Biochemist: The target is a bacterial STAS/SEC14 domain-containing protein.

Target sequence: MRYNPKFKIWLDNNVLIAMVKGSWSQQDAEDFAQEFKAVVTPLLGDDWASVMLLDNWHLGVPGIEPVIKDLVRWKIARGLRYSAHVYWPSTVKEFQLDKMVQDVNSRFELQKFKQPQQAFDWLETHGFNTDNQQKLAVD

Starting binder: SKEEVTMAHFKKLFKIAKGNPEDMLLVKRQLKDYLRRKRREEGDLDVDDDELDEEVERLAKKFLQ

Here is the predicted structure of the unmutated complex.
Amino acid sequence: MRYNPKFKIWLDNNVLIAMVKGSWSQQDAEDFAQEFKAVVTPLLGDDWASVMLLDNWHLGVPGIEPVIKDLVRWKIARGLRYSAHVYWPSTVKEFQLDKMVQDVNSRFELQKFKQPQQAFDWLETHGFNTDNQQKLAVD
Amino acid sequence: SKEEVTMAHFKKLFKIAKGNPEDMLLVKRQLKDYLRRKRREEGDLDVDDDELDEEVERLAKKFLQ
Repeated sequence: MRYNPKFKIWLDNNVLIAMVKGSWSQQDAEDFAQEFKAVVTPLLGDDWASVMLLDNWHLGVPGIEPVIKDLVRWKIARGLRYSAHVYWPSTVKEFQLDKMVQDVNSRFELQKFKQPQQAFDWLETHGFNTDNQQKLAVD
Repeated sequence: SKEEVTMAHFKKLFKIAKGNPEDMLLVKRQLKDYLRRKRREEGDLDVDDDELDEEVERLAKKFLQ
């Protein structure tokens, strides 16, 4: 049994959903990347999508930036087609996220949304459906 | 150094957050959590939350000069 108060990662059909919280140390980012790769493994070999719930994320120290940048590169190389980032508008969050989401290719698209439902609706237009969005309301 | 990079990071974030109360609160939370973590690494397990808040406000004022 693994517990981490800084993130929760799960699959719903071909969509990986990550809820991230708090202020991240480099270790938090390393733990996140490790669990992300483990959780997404059943989807590898096909195209998949992700939803990153960032409202309760309070940024990370600079040391997280290369860790997450490497994870983003890894995801795109392994079939990630669409990623939705969900957070209420924040220039500081956008600034740090922009530093970490680079070196992308033309087959990958990232969109930003204010509300989780908008993100799920957007993925649905691309053929990526989810069955249990209610899991967000439990936490 | 790692410390210098981290302080430059916070200085930049405070300048970006200036004039936006929600962003200011977010950067202050990150700085507070960083300072708490650093004190614990230095052996201070009984860090006073009010002292952290005061140090955060002092650093924010310094970075925005």

Structural biologist: All the structures and binding outcomes here are predicted rather than measured.

Biochemist: The first variant is V5S/R29F. What do those binder residues touch, and how does it fare?

Structural biologist: Val5 in helix 1 rests on target Pro62, and Arg29 in helix 2 on target His58. The variant is predicted to bind much more weakly, so the starting design remains the current lead. Ser5 has no stable contact, Phe29 only grazes the target, and binder Leu26 loses touch with target Leu59. Poorer packing from either swap could be responsible.

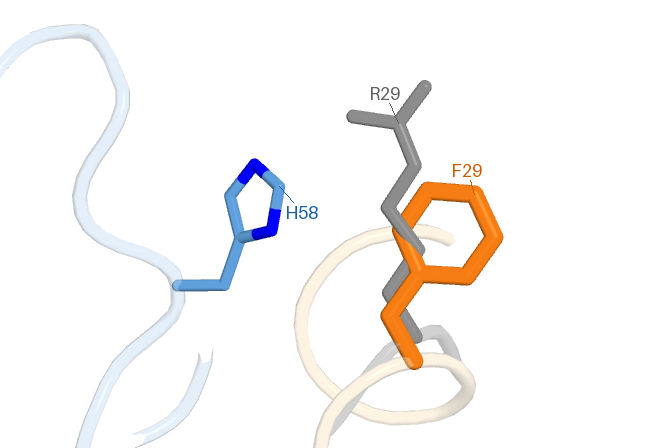
The R29F swap beside target His58, with the old side chain gray, the new one orange and the target blue. Dashes in these pictures mark polar contacts in a single prediction; the description keeps to bonds found in a majority of the models.

Biochemist: Binder Asp33, in helix 2, lies against target Ser23 and hydrogen-bonds to it. What does D33T do?

Structural biologist: It underperforms in silico. Thr33 still touches Ser23, but lacks both the hydrogen bond and the negative charge, and either loss might matter.

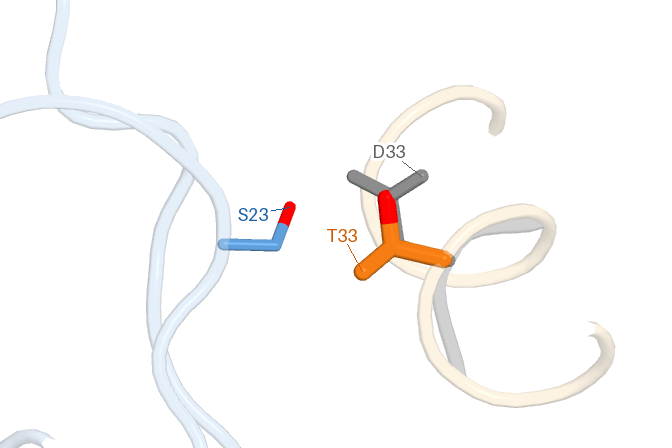
The D33T swap with target Ser23.

Biochemist: And D33N, which puts an amide at that same spot beside target Ser23?

Structural biologist: It is predicted to bind far more weakly than the current lead. Asn33 keeps the packing and the hydrogen bond, so the contacts don't explain the drop. Asparagine has nearly the shape of aspartate but is neutral, which suggests that the charge is what counts.

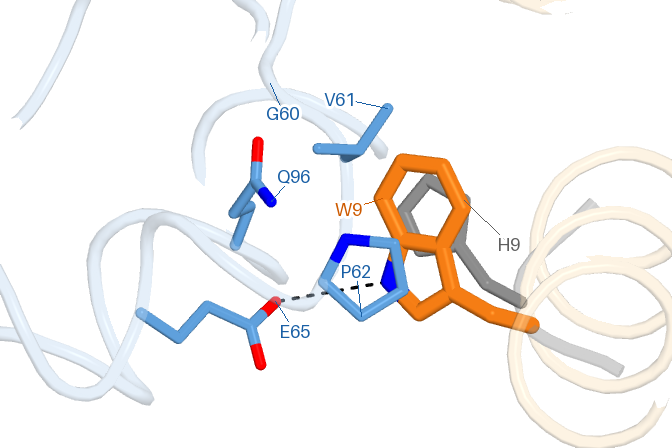
The H9W swap with target Gly60, Val61, Pro62, Glu65 and Gln96.

Biochemist: Going back a step, H9W comes between those two variants. Binder His9, in helix 1, sits against target Pro62. What happens there?

Structural biologist: It performs about the same in silico and isn't kept. Trp9 spreads over target Gly60, Val61 and Pro62 and hydrogen-bonds to Glu65. Meanwhile, binder Gln30 moves its hydrogen bond from the backbone of target Gly60 to that of Leu59, and binder Leu26 slips off Leu59. Gains and losses may cancel. With D33N also set aside, the starting design is still the current lead.

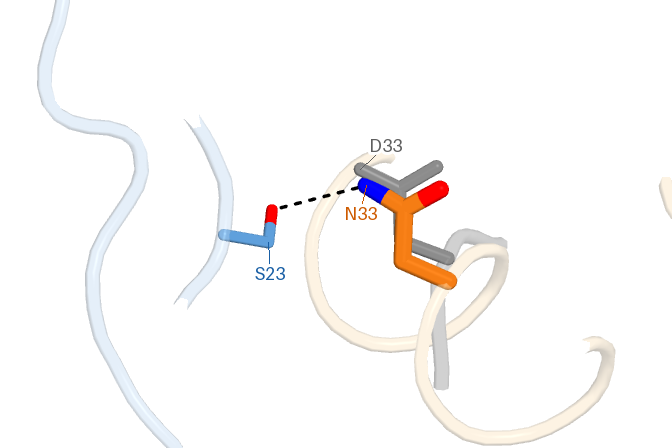
The D33N swap with target Ser23.

Biochemist: Binder Ile16 in helix 1 nestles against target Thr91, Val92 and Phe95. Binder Arg37 in helix 2 touches target Ser25, near the like charge of target Lys6. How does I16Y/R37G do?

Structural biologist: It underperforms badly in silico. Tyr16 keeps Thr91 and Phe95 but misses Val92, and Gly37 makes no lasting contact. Glycine removes a possible repulsion, but it also tends to destabilize helices. The two swaps can't be judged separately.

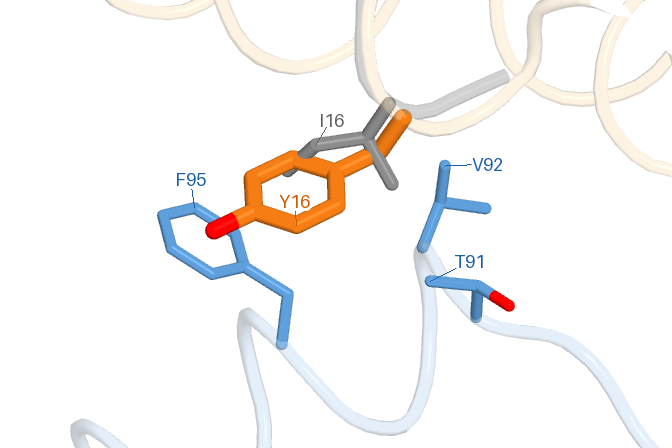
The I16Y swap with target Thr91, Val92 and Phe95.

Biochemist: What about I16T/D33S, changing the binder residues on that same patch and on target Ser23?

Structural biologist: The pair is predicted to bind much more weakly. Thr16 no longer reaches target Phe95, and Ser33 only brushes Ser23. Reduced hydrophobic contact, the missing charge at position 33, or both could account for it.

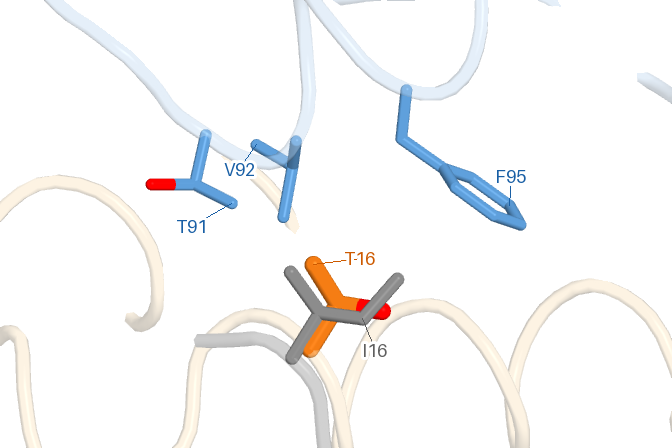
The I16T swap with target Thr91, Val92 and Phe95.

Biochemist: Binder Ala17, in helix 1, just grazes target Val92. What comes of A17F?

Structural biologist: It underperforms by a wide margin in silico. The binder can't be placed reliably on the target, so there are no new contacts to interpret. Perhaps a phenyl ring doesn't fit where a methyl group does.

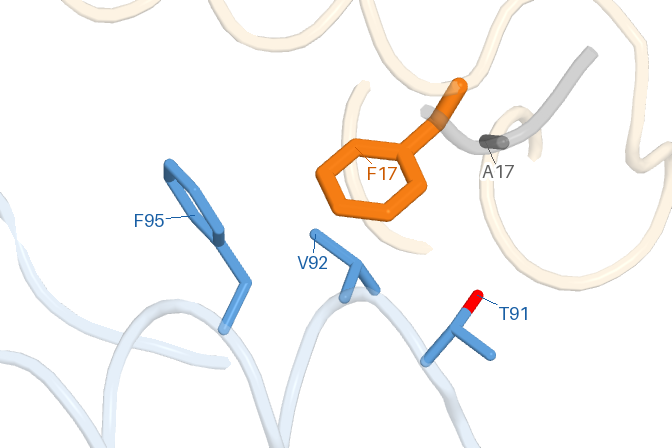
The A17F swap with target Thr91, Val92 and Phe95.

Biochemist: In the same helix, binder Lys12 leans on target Phe95. How about K12W?

Structural biologist: That variant is predicted to bind more weakly. Trp12 finds no consistent contact with the target. Lysine's flexible hydrocarbon stem can lie along an aromatic ring, whereas the rigid indole may be unable to turn toward it.

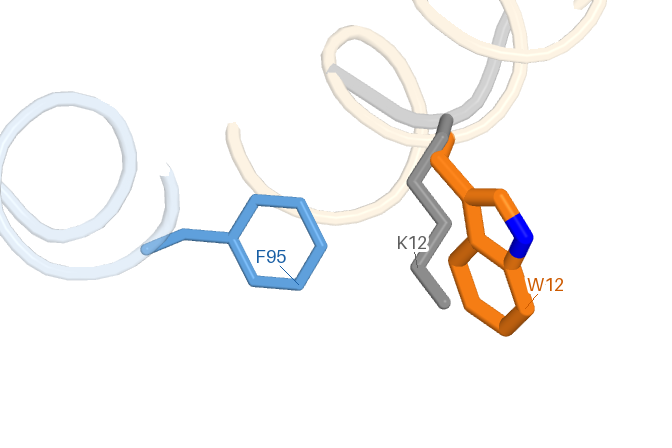
The K12W swap with target Phe95.

Biochemist: Binder Thr6, also in helix 1, makes only glancing contact with target Pro62. What does T6N do?

Structural biologist: It outperforms the starting design in silico and becomes the current lead. The contacts don't show why: Asn6 merely skims target Val61 and Pro62. Binder Asp33 even loses its hydrogen bond to target Ser23, which suggests that this bond is dispensable.

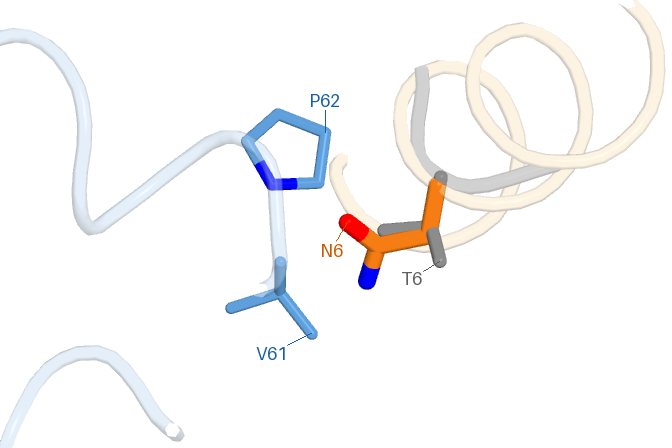
The T6N swap with target Val61 and Pro62.

Biochemist: Binder Gln30, in helix 2, lies on target Leu59 and Gly60 and hydrogen-bonds to the Gly60 backbone. With Asn6 in place, how does Q30R fare?

Structural biologist: It is predicted to bind far more weakly. Arg30 extends to target Val61 but gives up the backbone bond. Binder Leu13 also leaves target Val92, and binder Arg37 leaves target Ser25, although Asp33 regains its bond. The long, charged side chain probably fits this loop poorly and disturbs the packing elsewhere.

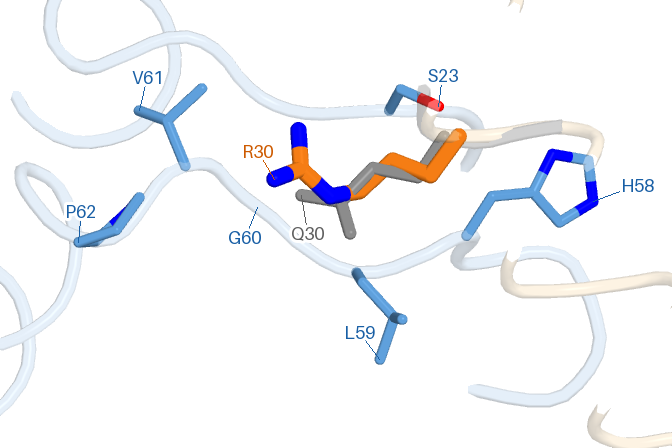
The Q30R swap with target Ser23 and His58 through Pro62.

Biochemist: Binder Leu26, in helix 2, touches target His58, Leu59, Val92 and Lys93. What happens with L26W?

Structural biologist: In silico it underperforms severely, and no trustworthy arrangement of the complex emerges. Leucine bridges a target loop and a target helix here, and tryptophan is probably too bulky for the space between them.

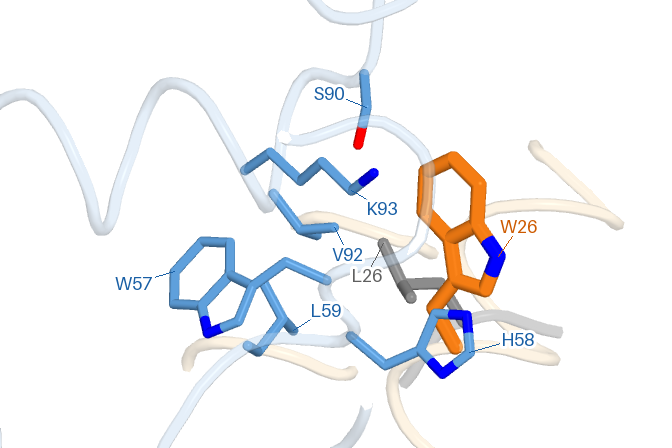
The L26W swap with target Trp57, His58, Leu59, Ser90, Val92 and Lys93.

Biochemist: And L26S, among those same target residues?

Structural biologist: This one is also predicted to bind much more weakly. Ser26 scarcely reaches target His58 and Leu59 and loses Val92 and Lys93. A small polar group presumably leaves the space unfilled, so the two variants together point to a medium-sized hydrophobic side chain.

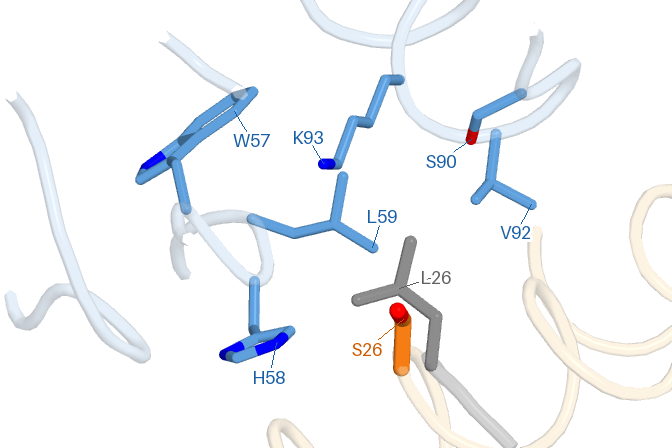
The L26S swap with target Trp57, His58, Leu59, Ser90, Val92 and Lys93.

Biochemist: Back to binder Ile16, on target Thr91, Val92 and Phe95. What does I16L do?

Structural biologist: It comes out about level with the current lead in silico, and Ile16 stays. Leu16 holds Thr91 and Phe95 while letting go of Val92. A similar aliphatic side chain seems sufficient, even without that contact.

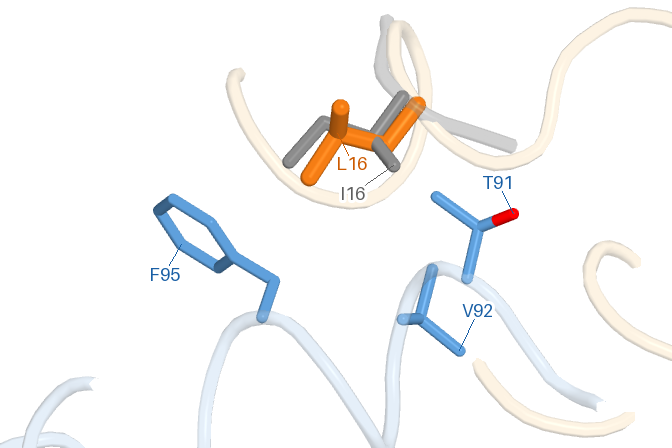
The I16L swap with target Thr91, Val92 and Phe95.

Biochemist: K12T/A60R changes binder Lys12, on target Phe95, and binder Ala60, which sits in helix 3 with no regular target contact. What is the result?

Structural biologist: The variant is predicted to bind more tightly, and both swaps join the current lead. Thr12 still rests on Phe95, while Arg60 doesn't engage the target. A compact residue might suit that ring, or arginine might help through the binder's fold or charge, but the contacts settle neither idea.

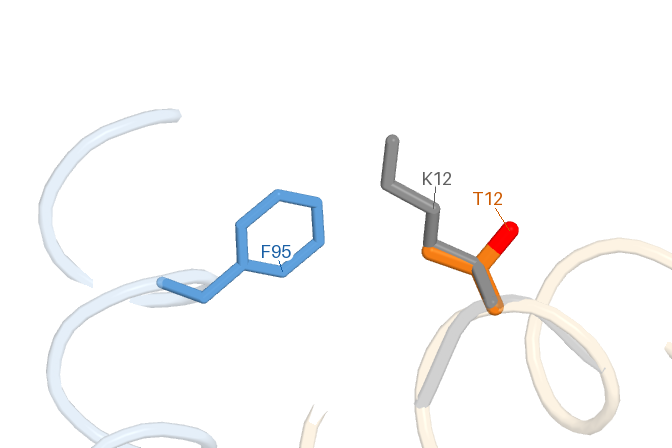
The K12T swap with target Phe95.

Biochemist: Binder His9 now hydrogen-bonds to the backbone of target Gly60 as well as touching Pro62. How does H9Y compare?

Structural biologist: It underperforms heavily in silico. Yet Tyr9 keeps those interactions and adds a hydrogen bond to target Gln96, and binder Asp33 recovers its bond to target Ser23. The contacts offer no explanation, and bulk alone is unconvincing because tryptophan is tolerated here in the starting design. Extra hydrogen bonds don't guarantee a better prediction.

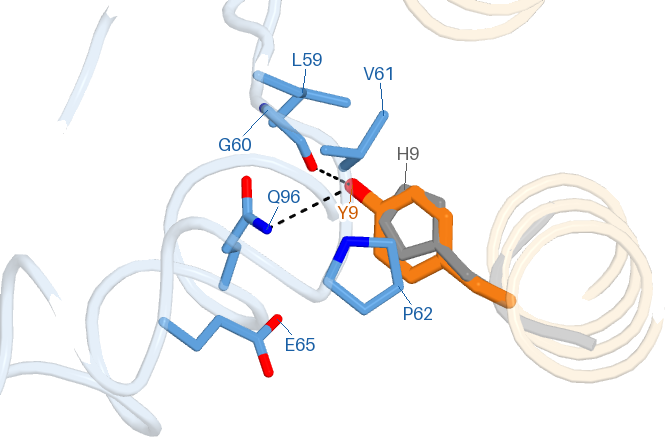
The H9Y swap with target Leu59 through Pro62, Glu65 and Gln96.

Biochemist: Binder Thr12 meets target Phe95, and binder Tyr34 in helix 2 meets target Val61. What about T12Y/Y34M?

Structural biologist: It is predicted to bind much more weakly. Both new residues keep those partners, but binder His9 loses its bond to target Gly60, and binder Leu26 comes off target Leu59. The binder may sit differently as a result. That would fit with K12W in disfavoring large rings at position 12, though Met34 could equally be the cause.

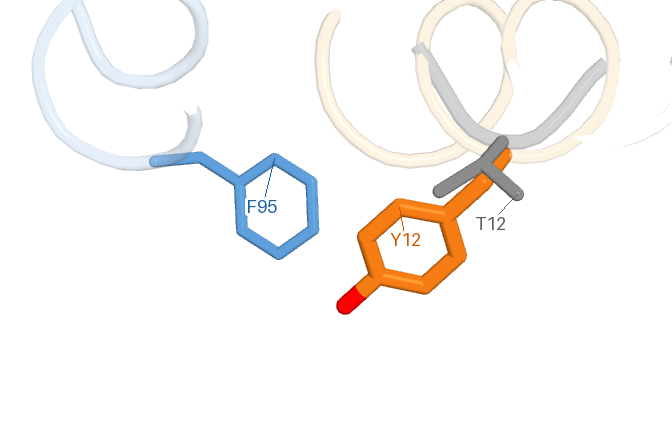
The T12Y swap with target Phe95.

Biochemist: Binder Asn6 skims target Val61 and Pro62. Binder Asp23, in helix 2, touches target Ser90 and Val92 and hydrogen-bonds to Ser90 and the Thr91 backbone. How does N6H/D23R do?

Structural biologist: It greatly underperforms in silico, leaving the binder's placement uncertain. A short carboxylate is well suited to accepting hydrogen bonds from a hydroxyl and a backbone amide at the start of a helix, and arginine can't do that job. This makes D23R the likelier cause, but His6 may contribute.

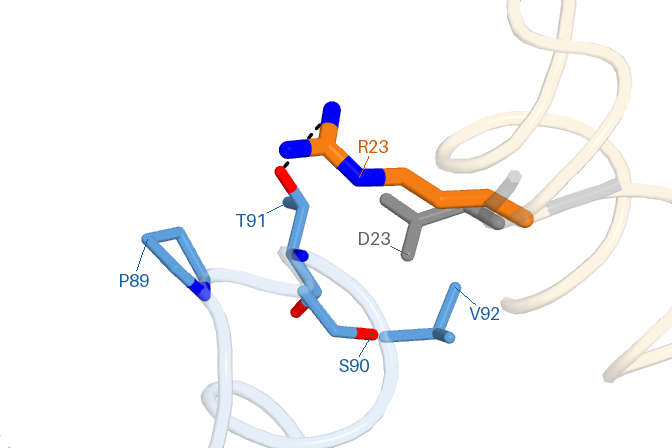
The D23R swap with target Pro89, Ser90, Thr91 and Val92.

Biochemist: In the current lead, binder Gln30 touches target Leu59 and bonds to the Gly60 backbone. What does Q30H do?

Structural biologist: It is predicted to bind more tightly and becomes the current lead. His30 keeps the Gly60 bond, adds hydrogen bonds to target Ser23 and the His58 backbone, and lies along Leu59, Gly60 and Val61. Its compact ring can both donate and accept hydrogen bonds, which probably suits this loop better than arginine's long, donor-only side chain.

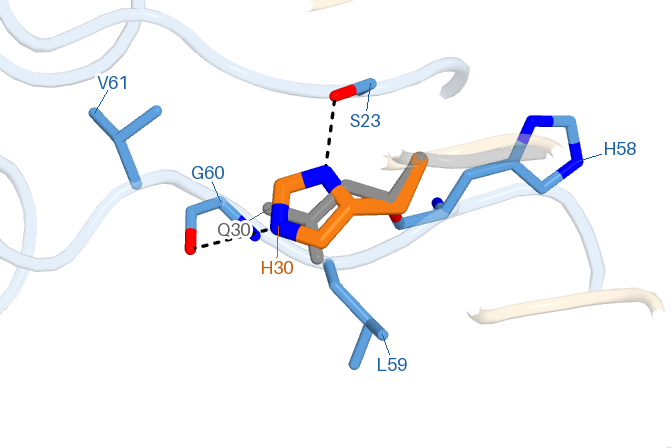
The Q30H swap with target Ser23, His58, Leu59, Gly60 and Val61.

Biochemist: Which design is best overall?

Structural biologist: The one carrying T6N/K12T/Q30H/A60R, which is predicted to bind far more tightly than the starting design, with a confidently modelled interface.

Final binder: SKEEVNMAHFKTLFKIAKGNPEDMLLVKRHLKDYLRRKRREEGDLDVDDDELDEEVERLRKKFLQ

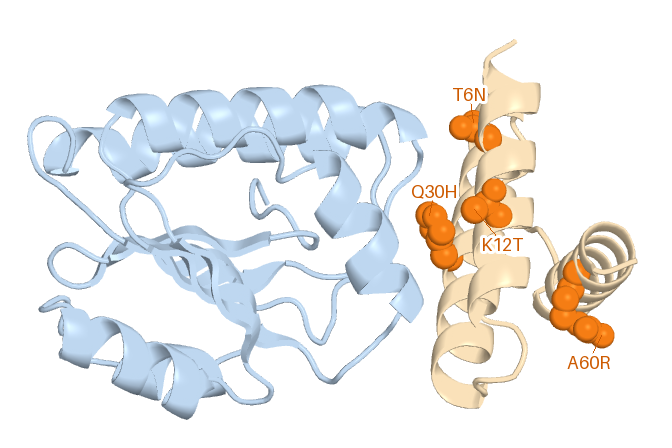
The whole final complex, with the target pale blue, the binder pale orange and the side chains that differ from the start as orange spheres.

Biochemist: So what does this target want from a binder?

Structural biologist: The predictions favor two helices that cover the target's His58 to Pro62 loop and its helical patch around Val92 and Phe95. Binder Leu26 bridges those surfaces, and its size and hydrophobicity both appear important. The helical patch takes aliphatic binder residues: Leu13, Val27, and isoleucine or leucine at 16, with threonine or lysine at 12 alongside.

Polar contacts seem to work best when closely fitted to the target's backbone. Binder His30 and His9 bond to the loop, while binder Asp23 meets target Ser90 and Thr91. Aspartate is also preferred at 33, probably for its charge. Binder Val5, Arg29, Tyr34 and Arg37 complete the interface, though none is changed alone. Asn6 is favored for unclear reasons, and Thr12 and Arg60 are supported only as a pair.

The predictions argue against large aromatics at binder positions 12, 17 and 26, serine at 26, tyrosine at 9, arginine at 30 and probably at 23, and neutral replacements for Asp33.